# Reviewing an antibody interface with YcfA

This site on YcfA, an RNA binding protein of the HicA-like mRNA interferase family, posed a mixed chemical problem. Its helices presented leucines and valines among charged side chains, so a binder had to cover nonpolar surface while leaving nearby charges paired or solvated.

Target sequence: MPNPFPSLKAKQMLAVLLSLGYEERARRGSHRKLVCEGRPPLTFAFHDGVSLAPGVVKDILVKQVGLDIEEALKVVRGDD

Starting antibody Fv: VH: QVQLVQSGAEVKKPGSSVKVSCKASGYTSNILVISWVRQAPGQGLEWIGGIASLLDKLNYNAKFQGRVTITVDKSTTTAYMELSSLRSEDTAVYFCARIPILGGDKPKGVWGQGTTVTVSS VL: DIQMTQSPSSLSASVGDRVTITCKASQSVSYGLAWYQQKPGKAPKFLIYAADMLLSGVPDRFSGSGSGTDFTLTISSLQPEDFATYFCQQASTHPYTFGQGTKLEIK

Predicted structure:
């Protein structure tokens, strides 16, 4: 099954989530907890210098943030 | 060729309101992240608030909450910032900035040209 | 609110110099740190996001480093067009506070 999502550096994913309106809460180990008022909190594993696999990128944006696939793809393709 | 064009300078009396517009061109209305920042004469930058329209998320600096209203008209790709109960210390240049969605390679952000608001009696 | 403190408040440097500006947060902002350049009478310009990632059109002589509370902007070889005021901003927790600015004068 093809996954159209790219890999992103973990810090890029963090920057994306912050730009969408999430705020980081206290870190617990390697996991980052992010919150956005009116939405469920989300977490993902963060290791400096490490990239997130395409499946992880999709899970964060579609399952955890709740974007539909087309919205999520626009986010990861950046401004154009 | 994304551009942000802001409304013109305003001179206001204390106690009145000002509404600054920020029109985006060369950009689709589907993704709009706008931040509002001001700079008093000879001073640094101060974040007022922002809107991430993809998630309908509004955030205000608590310093201004209650006096600031940020809105977006998606049909015209125009953001607005209204500041009420103006005081002389609100005299500043008001900027809008489009925050790039940071998933791409070397994303591009852009600032409006600024709107000077002068509050004097 | 997270307070952002820049050092130095101003400095003078010559063309070709290596310039370092620091930014310290009152609590961890992780990698949620941006740098801006502003010339007199102009709007600010985005330089760096996520502590070390350059925005489009920013020359390679600009670099950022750090995480948590301590951040550095470096200009590896100062050019005449780099005369400006530089601001850091944390973008981790609302309100997104700026540092007080660092004025870079060429001399």
């Amino acid at each position: 099954m093809p996954n159209p999502f790219p890999s992103l550096k973990a810090k890029q994913m963090l920057a994306v989530l912050l730009s969408l309106g999430y705020e980081e809460r206290a870190r617990r180990g390697s996991h980052r907890k992010l919150v956005c008022e009116g939405r469920p909190p989300l977490t993902f594993a963060f290791h400096d210098g490490v990239s997130l696999a395409p499946g992880v990128v999709k899970d964060i944006l579609v399952k955890q943030v709740g974007l539909d696939i087309e919205e999520a793809l626009k986010v990861v393709r950046g401004d154009d | 060729q994304v551009q942000l064009v802001q409304s013109g300078a305003e001179v206001k009396k204390p106690g009145s309101s000002v509404k600054v517009s920020c029109k985006a061109s060369g950009y689709t209305s589907n993704i709009l992240v706008i931040s509002w920042v001001r700079q008093a004469p000879g001073q640094g930058l101060e974040w007022i608030g922002g809107i991430a329209s993809l998630l309908d998320k509004l955030n205000y600096n608590a310093k201004f909450q209650g006096r600031v209203t940020i809105t977006v008209d998606k049909s015209t790709t125009t953001a607005y910032m209204e500041l009420s109960s103006l005081r002389s210390e609100d005299t500043a240049v008001y900027f809008c900035a489009r925050i790039p969605i940071l998933g791409g390679d070397k994303p591009k952000g852009v600032w409006g040209q600024g709107t000077t608001v002068t509050v004097s009696s | 609110d997270i307070q952002m403190t820049q050092s130095p408040s101003s400095l003078s440097a010559s063309v070709g110099d290596r310039v370092t500006i620091t930014c310290k947060a009152s609590q961890s902002v992780s990698y949620g740190l941006a740098w801006y350049q502003q010339k007199p009478g102009k709007a600010p310009k985005f330089l760096i996001y996520a502590a070390d990632m350059l925005l489009s059109g920013v020359p390679d002589r600009f670099s950022g480093s750090g995480s948590g509370t301590d951040f550095t902007l470096t200009i590896s070889s100062l050019q005449p067009e780099d005369f400006a005021t530089y601001f850091c901003q944390q973008a981790s927790t609302h309100p997104y506070t700026f540092g007080q600015g660092t004025k870079l004068e060429i001399k």

Every structure and binding effect described here was computed rather than measured. Numbering is sequential along each chain; antibody residues carry VH or VL, and unprefixed residues belong to the target. Each candidate was built on and compared with the working design, the best up to that point.

## CDR-L2, CDR-H2 and CDR-L3

The first candidate changed M to N at VL position 53. All told, it was predicted to bind about as well as the start, and methionine stayed. Methionine had rested against target K11 and Q12, whereas the shorter asparagine only grazed K11, suggesting that this packing contributed little.

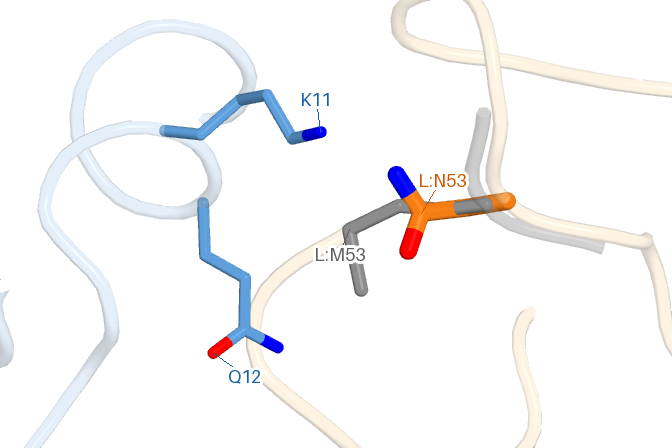
M to N at VL position 53 is shown with target K11 and Q12, the old side chain gray, the new one orange and target residues blue. Throughout, dashed lines are the polar contacts of just the one model drawn; only those that persist from model to model count as bonds in the text.

The next candidate combined L to V at VH position 54 with T to R at VL position 93. Predicted binding afterward was stronger, and both were carried forward. Valine kept leucine's contacts with target L67 and E71 and added V75. Threonine had skimmed E23, while arginine sat near the like-charged R25. Elsewhere, VH L32 gained packing with K74 and VH V33 with S19, VH L55 exchanged Y22 for L67, and VH K57 lost its salt bridge to E37. Compact valine may have seated VH better, but neither substitution was tested alone.

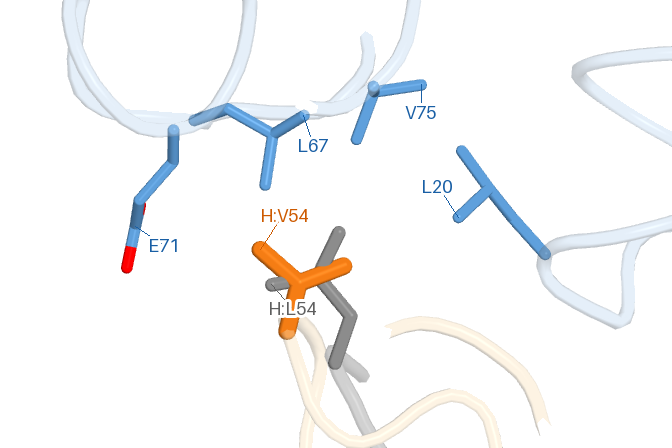
L to V at VH position 54 is shown with target L20, L67, E71 and V75.

With S to N at VL position 92, modelled binding was essentially preserved, and serine stayed. Serine had lightly brushed target L18, Y22, E23 and E24. The longer amide formed a hydrogen bond to E24, perhaps merely replacing one with water.

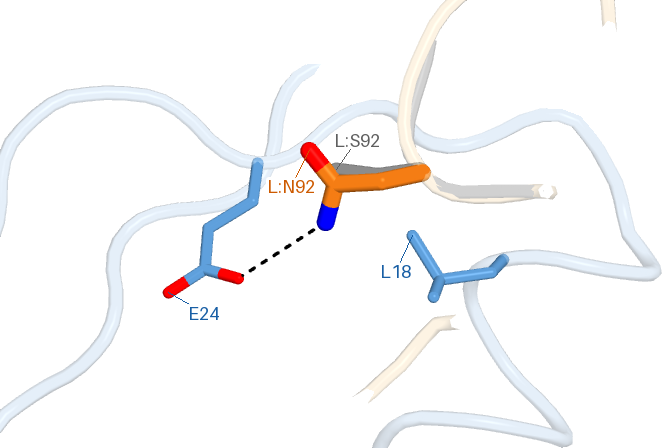
S to N at VL position 92 is shown with target L18 and E24.

The thing to know about L to I at VH position 55, paired with S to N at VL position 92, was that it left the predicted interaction about the same. Neither was kept. Isoleucine retained target L20, R39 and L67 but lost V65, while asparagine made only serine's glancing contacts. VH V54 also lost L67, and VH K57 lost E37. The contacts did not explain why these losses were tolerated.

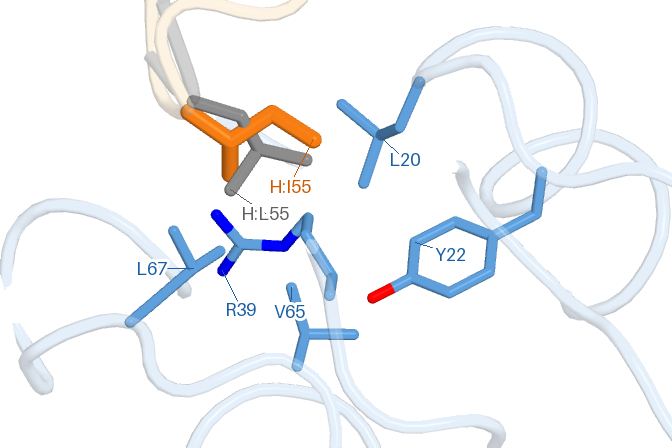
L to I at VH position 55 is shown with target L20, Y22, R39, V65 and L67.

## VH against the target helices

Another candidate changed V to H at VH position 54. All told, it was predicted to bind more weakly, and valine stayed. Valine had contacted target L67, E71 and V75; histidine kept only L67. VH T28 and VH I31 gained contacts, but VH L32 lost K74, VH V33 lost S19 and VH L55 lost L67. The larger, polar ring probably shifted how both loops sat.

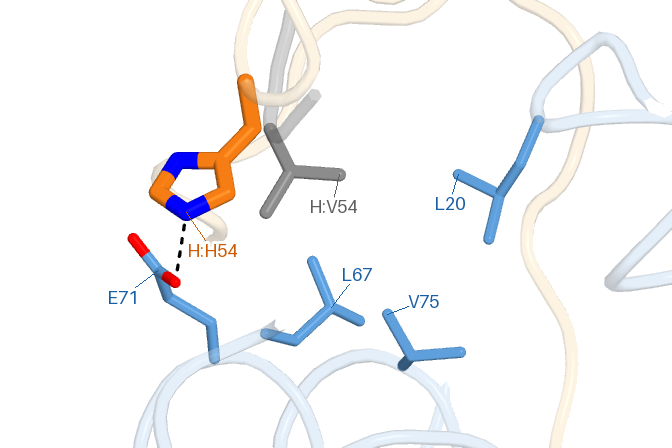
V to H at VH position 54 is shown with target L20, L67, E71 and V75.

Computed binding after V to I at VH position 33 was stronger, and this became the working design. Both side chains lay against target S19, and VL Y31 gained packing with D48. Isoleucine's extra carbon may have filled space beside the helix while preserving valine's branched shape.

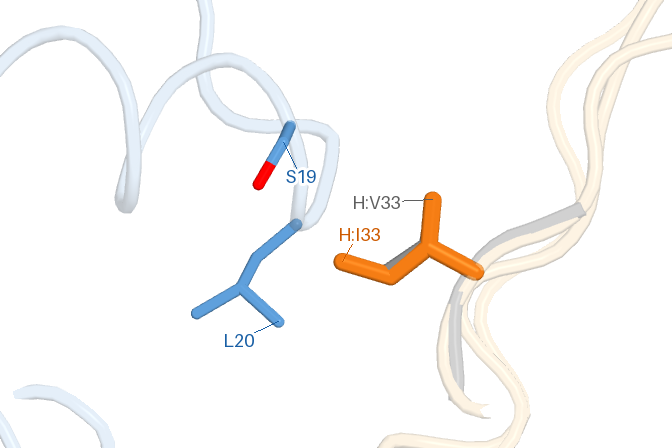
V to I at VH position 33 is shown with target S19 and L20.

## VL around target L18

With A to F at VL position 91, predicted binding was roughly preserved, and alanine stayed. Alanine had scarcely reached target L18, whereas the ring covered A15 and L18. VL Y49 gained a hydrogen bond to S19, but those from VH G104 to V76 and VL S30 to E24 disappeared, as did VL Y31's packing with D48. Gains and losses plausibly cancelled.

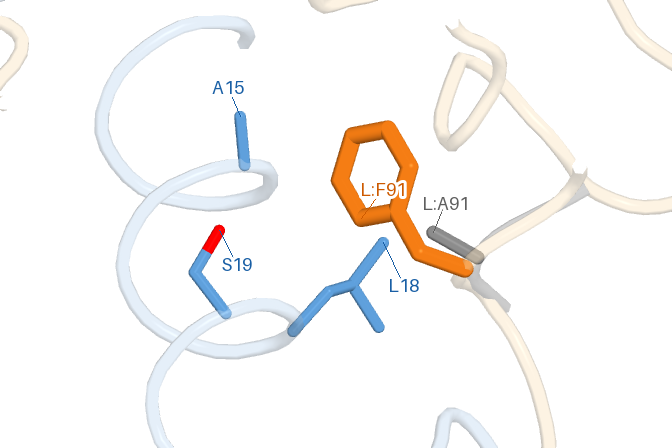
A to F at VL position 91 is shown with target A15, L18 and S19.

The thing to know about S to V at VL position 92 was that it weakened the modelled interaction, so it was dropped. Valine kept the backbone hydrogen bond with target E24 and added packing against L18, but VL S30 lost its hydrogen bond to E24. Since asparagine was tolerated, a polar side chain may have suited this acidic neighborhood better.

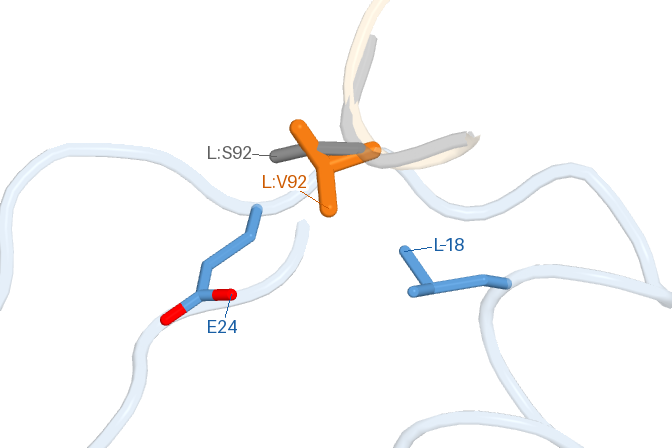
S to V at VL position 92 is shown with target L18 and E24.

The following candidate changed G to A at VL position 32. All told, it was expected to bind more weakly, and glycine stayed. Both only grazed target L18, though VL H94 lost its packing with G21. The methyl group may have crowded the loops or altered their backbone, but the local contacts offered no clear cause.

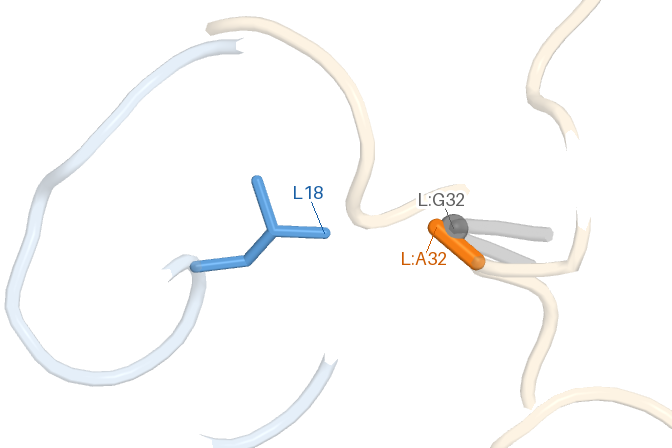
G to A at VL position 32 is shown with target L18.

Predicted binding after S to M at VH position 29 and Y to H at VL position 31 was about the same, and neither was retained. Serine had brushed target D79; methionine found no lasting partner. Histidine kept tyrosine's packing with K11 and F46 and its hydrogen bond to D48, though not the packing there, suggesting that either polar ring could serve. CDR-H3 meanwhile traded contacts at A15 and V76 for L8, R77 and G78.

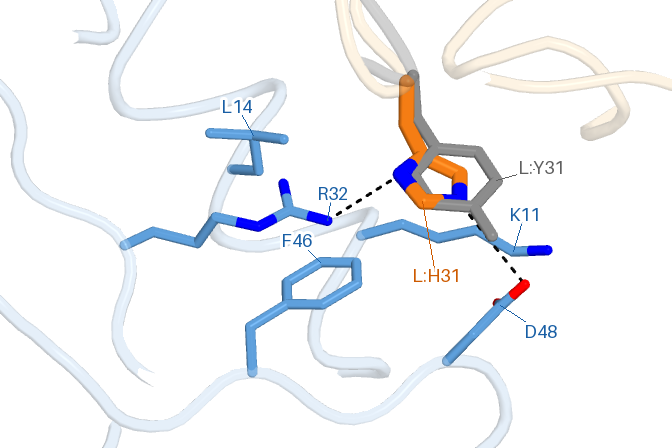
Y to H at VL position 31 is shown with target K11, L14, R32, F46 and D48.

With Y to W at VL position 96, modelled binding was enhanced, and tryptophan joined the working design. Tyrosine had donated a hydrogen bond to the backbone of target L18, whereas tryptophan lay against S19. Coverage by the broader indole apparently outweighed the lost bond.

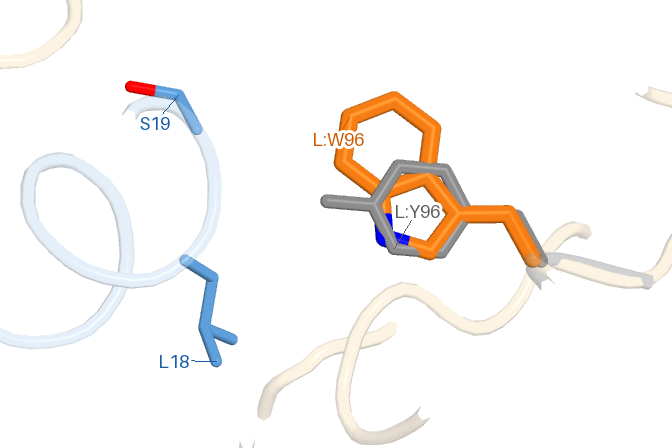
Y to W at VL position 96 is shown with target L18 and S19.

The thing to know about G to K at VL position 32 was that it greatly weakened the predicted interaction, so glycine remained. Lysine pressed against target L18, which glycine had hardly touched, and formed a salt bridge with E24. CDR-H1 also gained contacts. However, VH R98 lost its salt bridge to D79, and hydrogen bonds from VL S30 to R32 and VL Y31 to D48 broke. Together with alanine's result, this suggested that a side chain here disturbed the wider fit.

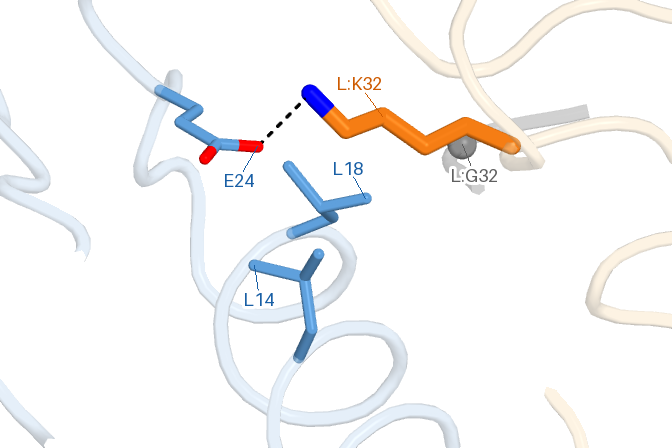
G to K at VL position 32 is shown with target L14, L18 and E24.

## The CDR-L3 and CDR-H2 flanks

A further candidate changed H to P at VL position 94. All told, it was predicted to bind more weakly, and histidine stayed. Histidine had packed against target G21 and E23 and hydrogen-bonded to E23 through both side chain and backbone. Proline, which has no hydrogen bond donor, kept only the E23 packing. VL S92 also lost its backbone bond with E24, and VL R93 its packing with R25, consistent with a disrupted pairing of the loops.

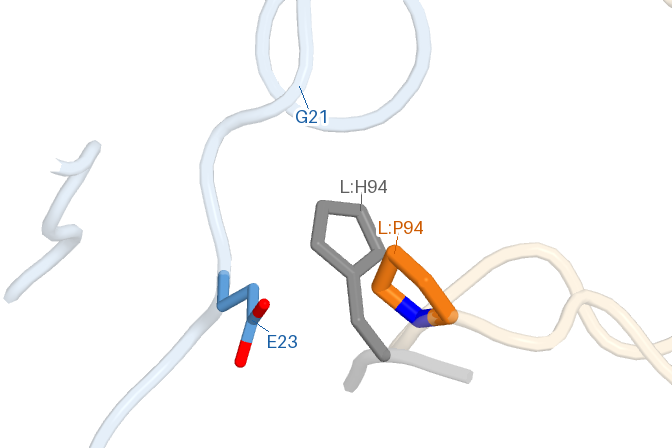
H to P at VL position 94 is shown with target G21 and E23.

Computed binding after V to Y at VH position 54 and W to F at VL position 96 was far weaker, and both were discarded. Tyrosine kept target L67 but exchanged valine's E71 packing for hydrogen bonds to D68, while neighboring VH contacts rearranged. Phenylalanine lost tryptophan's hold on S19 and found no stable replacement. Excess bulk at one position, too little at the other, or both could have been responsible.

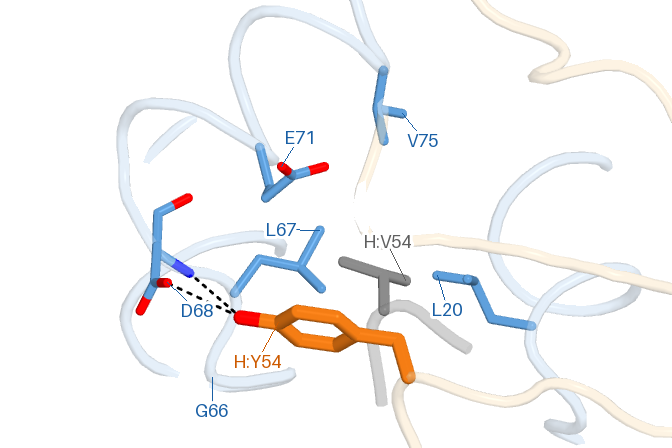
V to Y at VH position 54 is shown with target L20, G66, L67, D68, E71 and V75.

With S to N at VL position 92, now on the updated working design, predicted binding was again about the same, and serine stayed. Asparagine kept the backbone hydrogen bond with target E24 and added a side-chain bond, which may only have repaid the cost of shedding water.

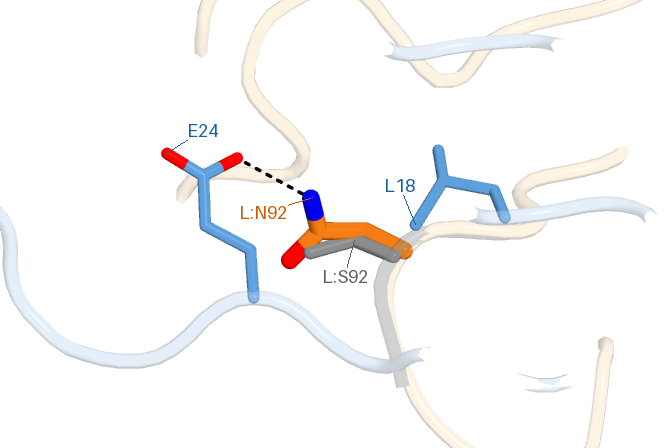
S to N at VL position 92 is shown with target L18 and E24.

## The whole interface

The best design carried V to I at VH position 33, L to V at VH position 54, T to R at VL position 93 and Y to W at VL position 96. It was predicted to bind far better than the start, with a confidently modelled interface.

Final sequence: VH: QVQLVQSGAEVKKPGSSVKVSCKASGYTSNILIISWVRQAPGQGLEWIGGIASVLDKLNYNAKFQGRVTITVDKSTTTAYMELSSLRSEDTAVYFCARIPILGGDKPKGVWGQGTTVTVSS VL: DIQMTQSPSSLSASVGDRVTITCKASQSVSYGLAWYQQKPGKAPKFLIYAADMLLSGVPDRFSGSGSGTDFTLTISSLQPEDFATYFCQQASRHPWTFGQGTKLEIK

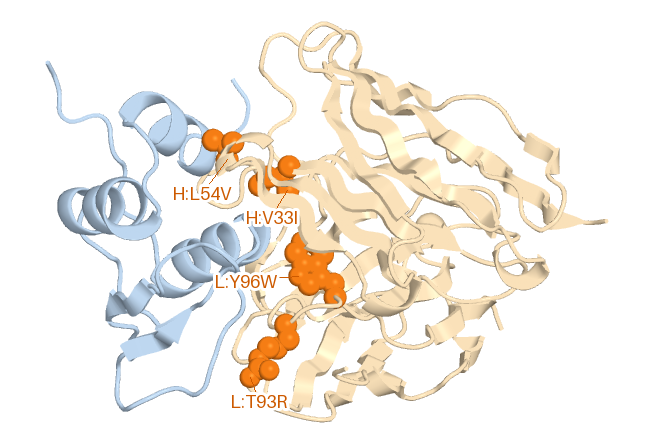
The whole final complex is shown with the target pale blue, the binder pale orange and side chains that differ from the start as orange spheres.

The predictions favored branched aliphatic residues against the target helices: isoleucine at VH 33 over S19 and L20, compact valine at VH 54 against L67 and E71, and leucine or isoleucine at VH 55. They also favored tryptophan at VL 96 over S19, glycine at VL 32, serine or asparagine at VL 92 beside E24, and hydrogen-bonding histidine at VL 94 facing E23. A polar ring at VL 31 met D48. Salt bridges from VH R98 to D79 and VL D52 to K11 were retained, though neither position was varied.

The predictions disfavored a ring at VH 54 (histidine alone, tyrosine only in a pair), alanine or lysine at VL 32, valine at VL 92 and proline at VL 94. They gave little reason to pursue an extra local contact at the expense of established hydrogen bonds elsewhere.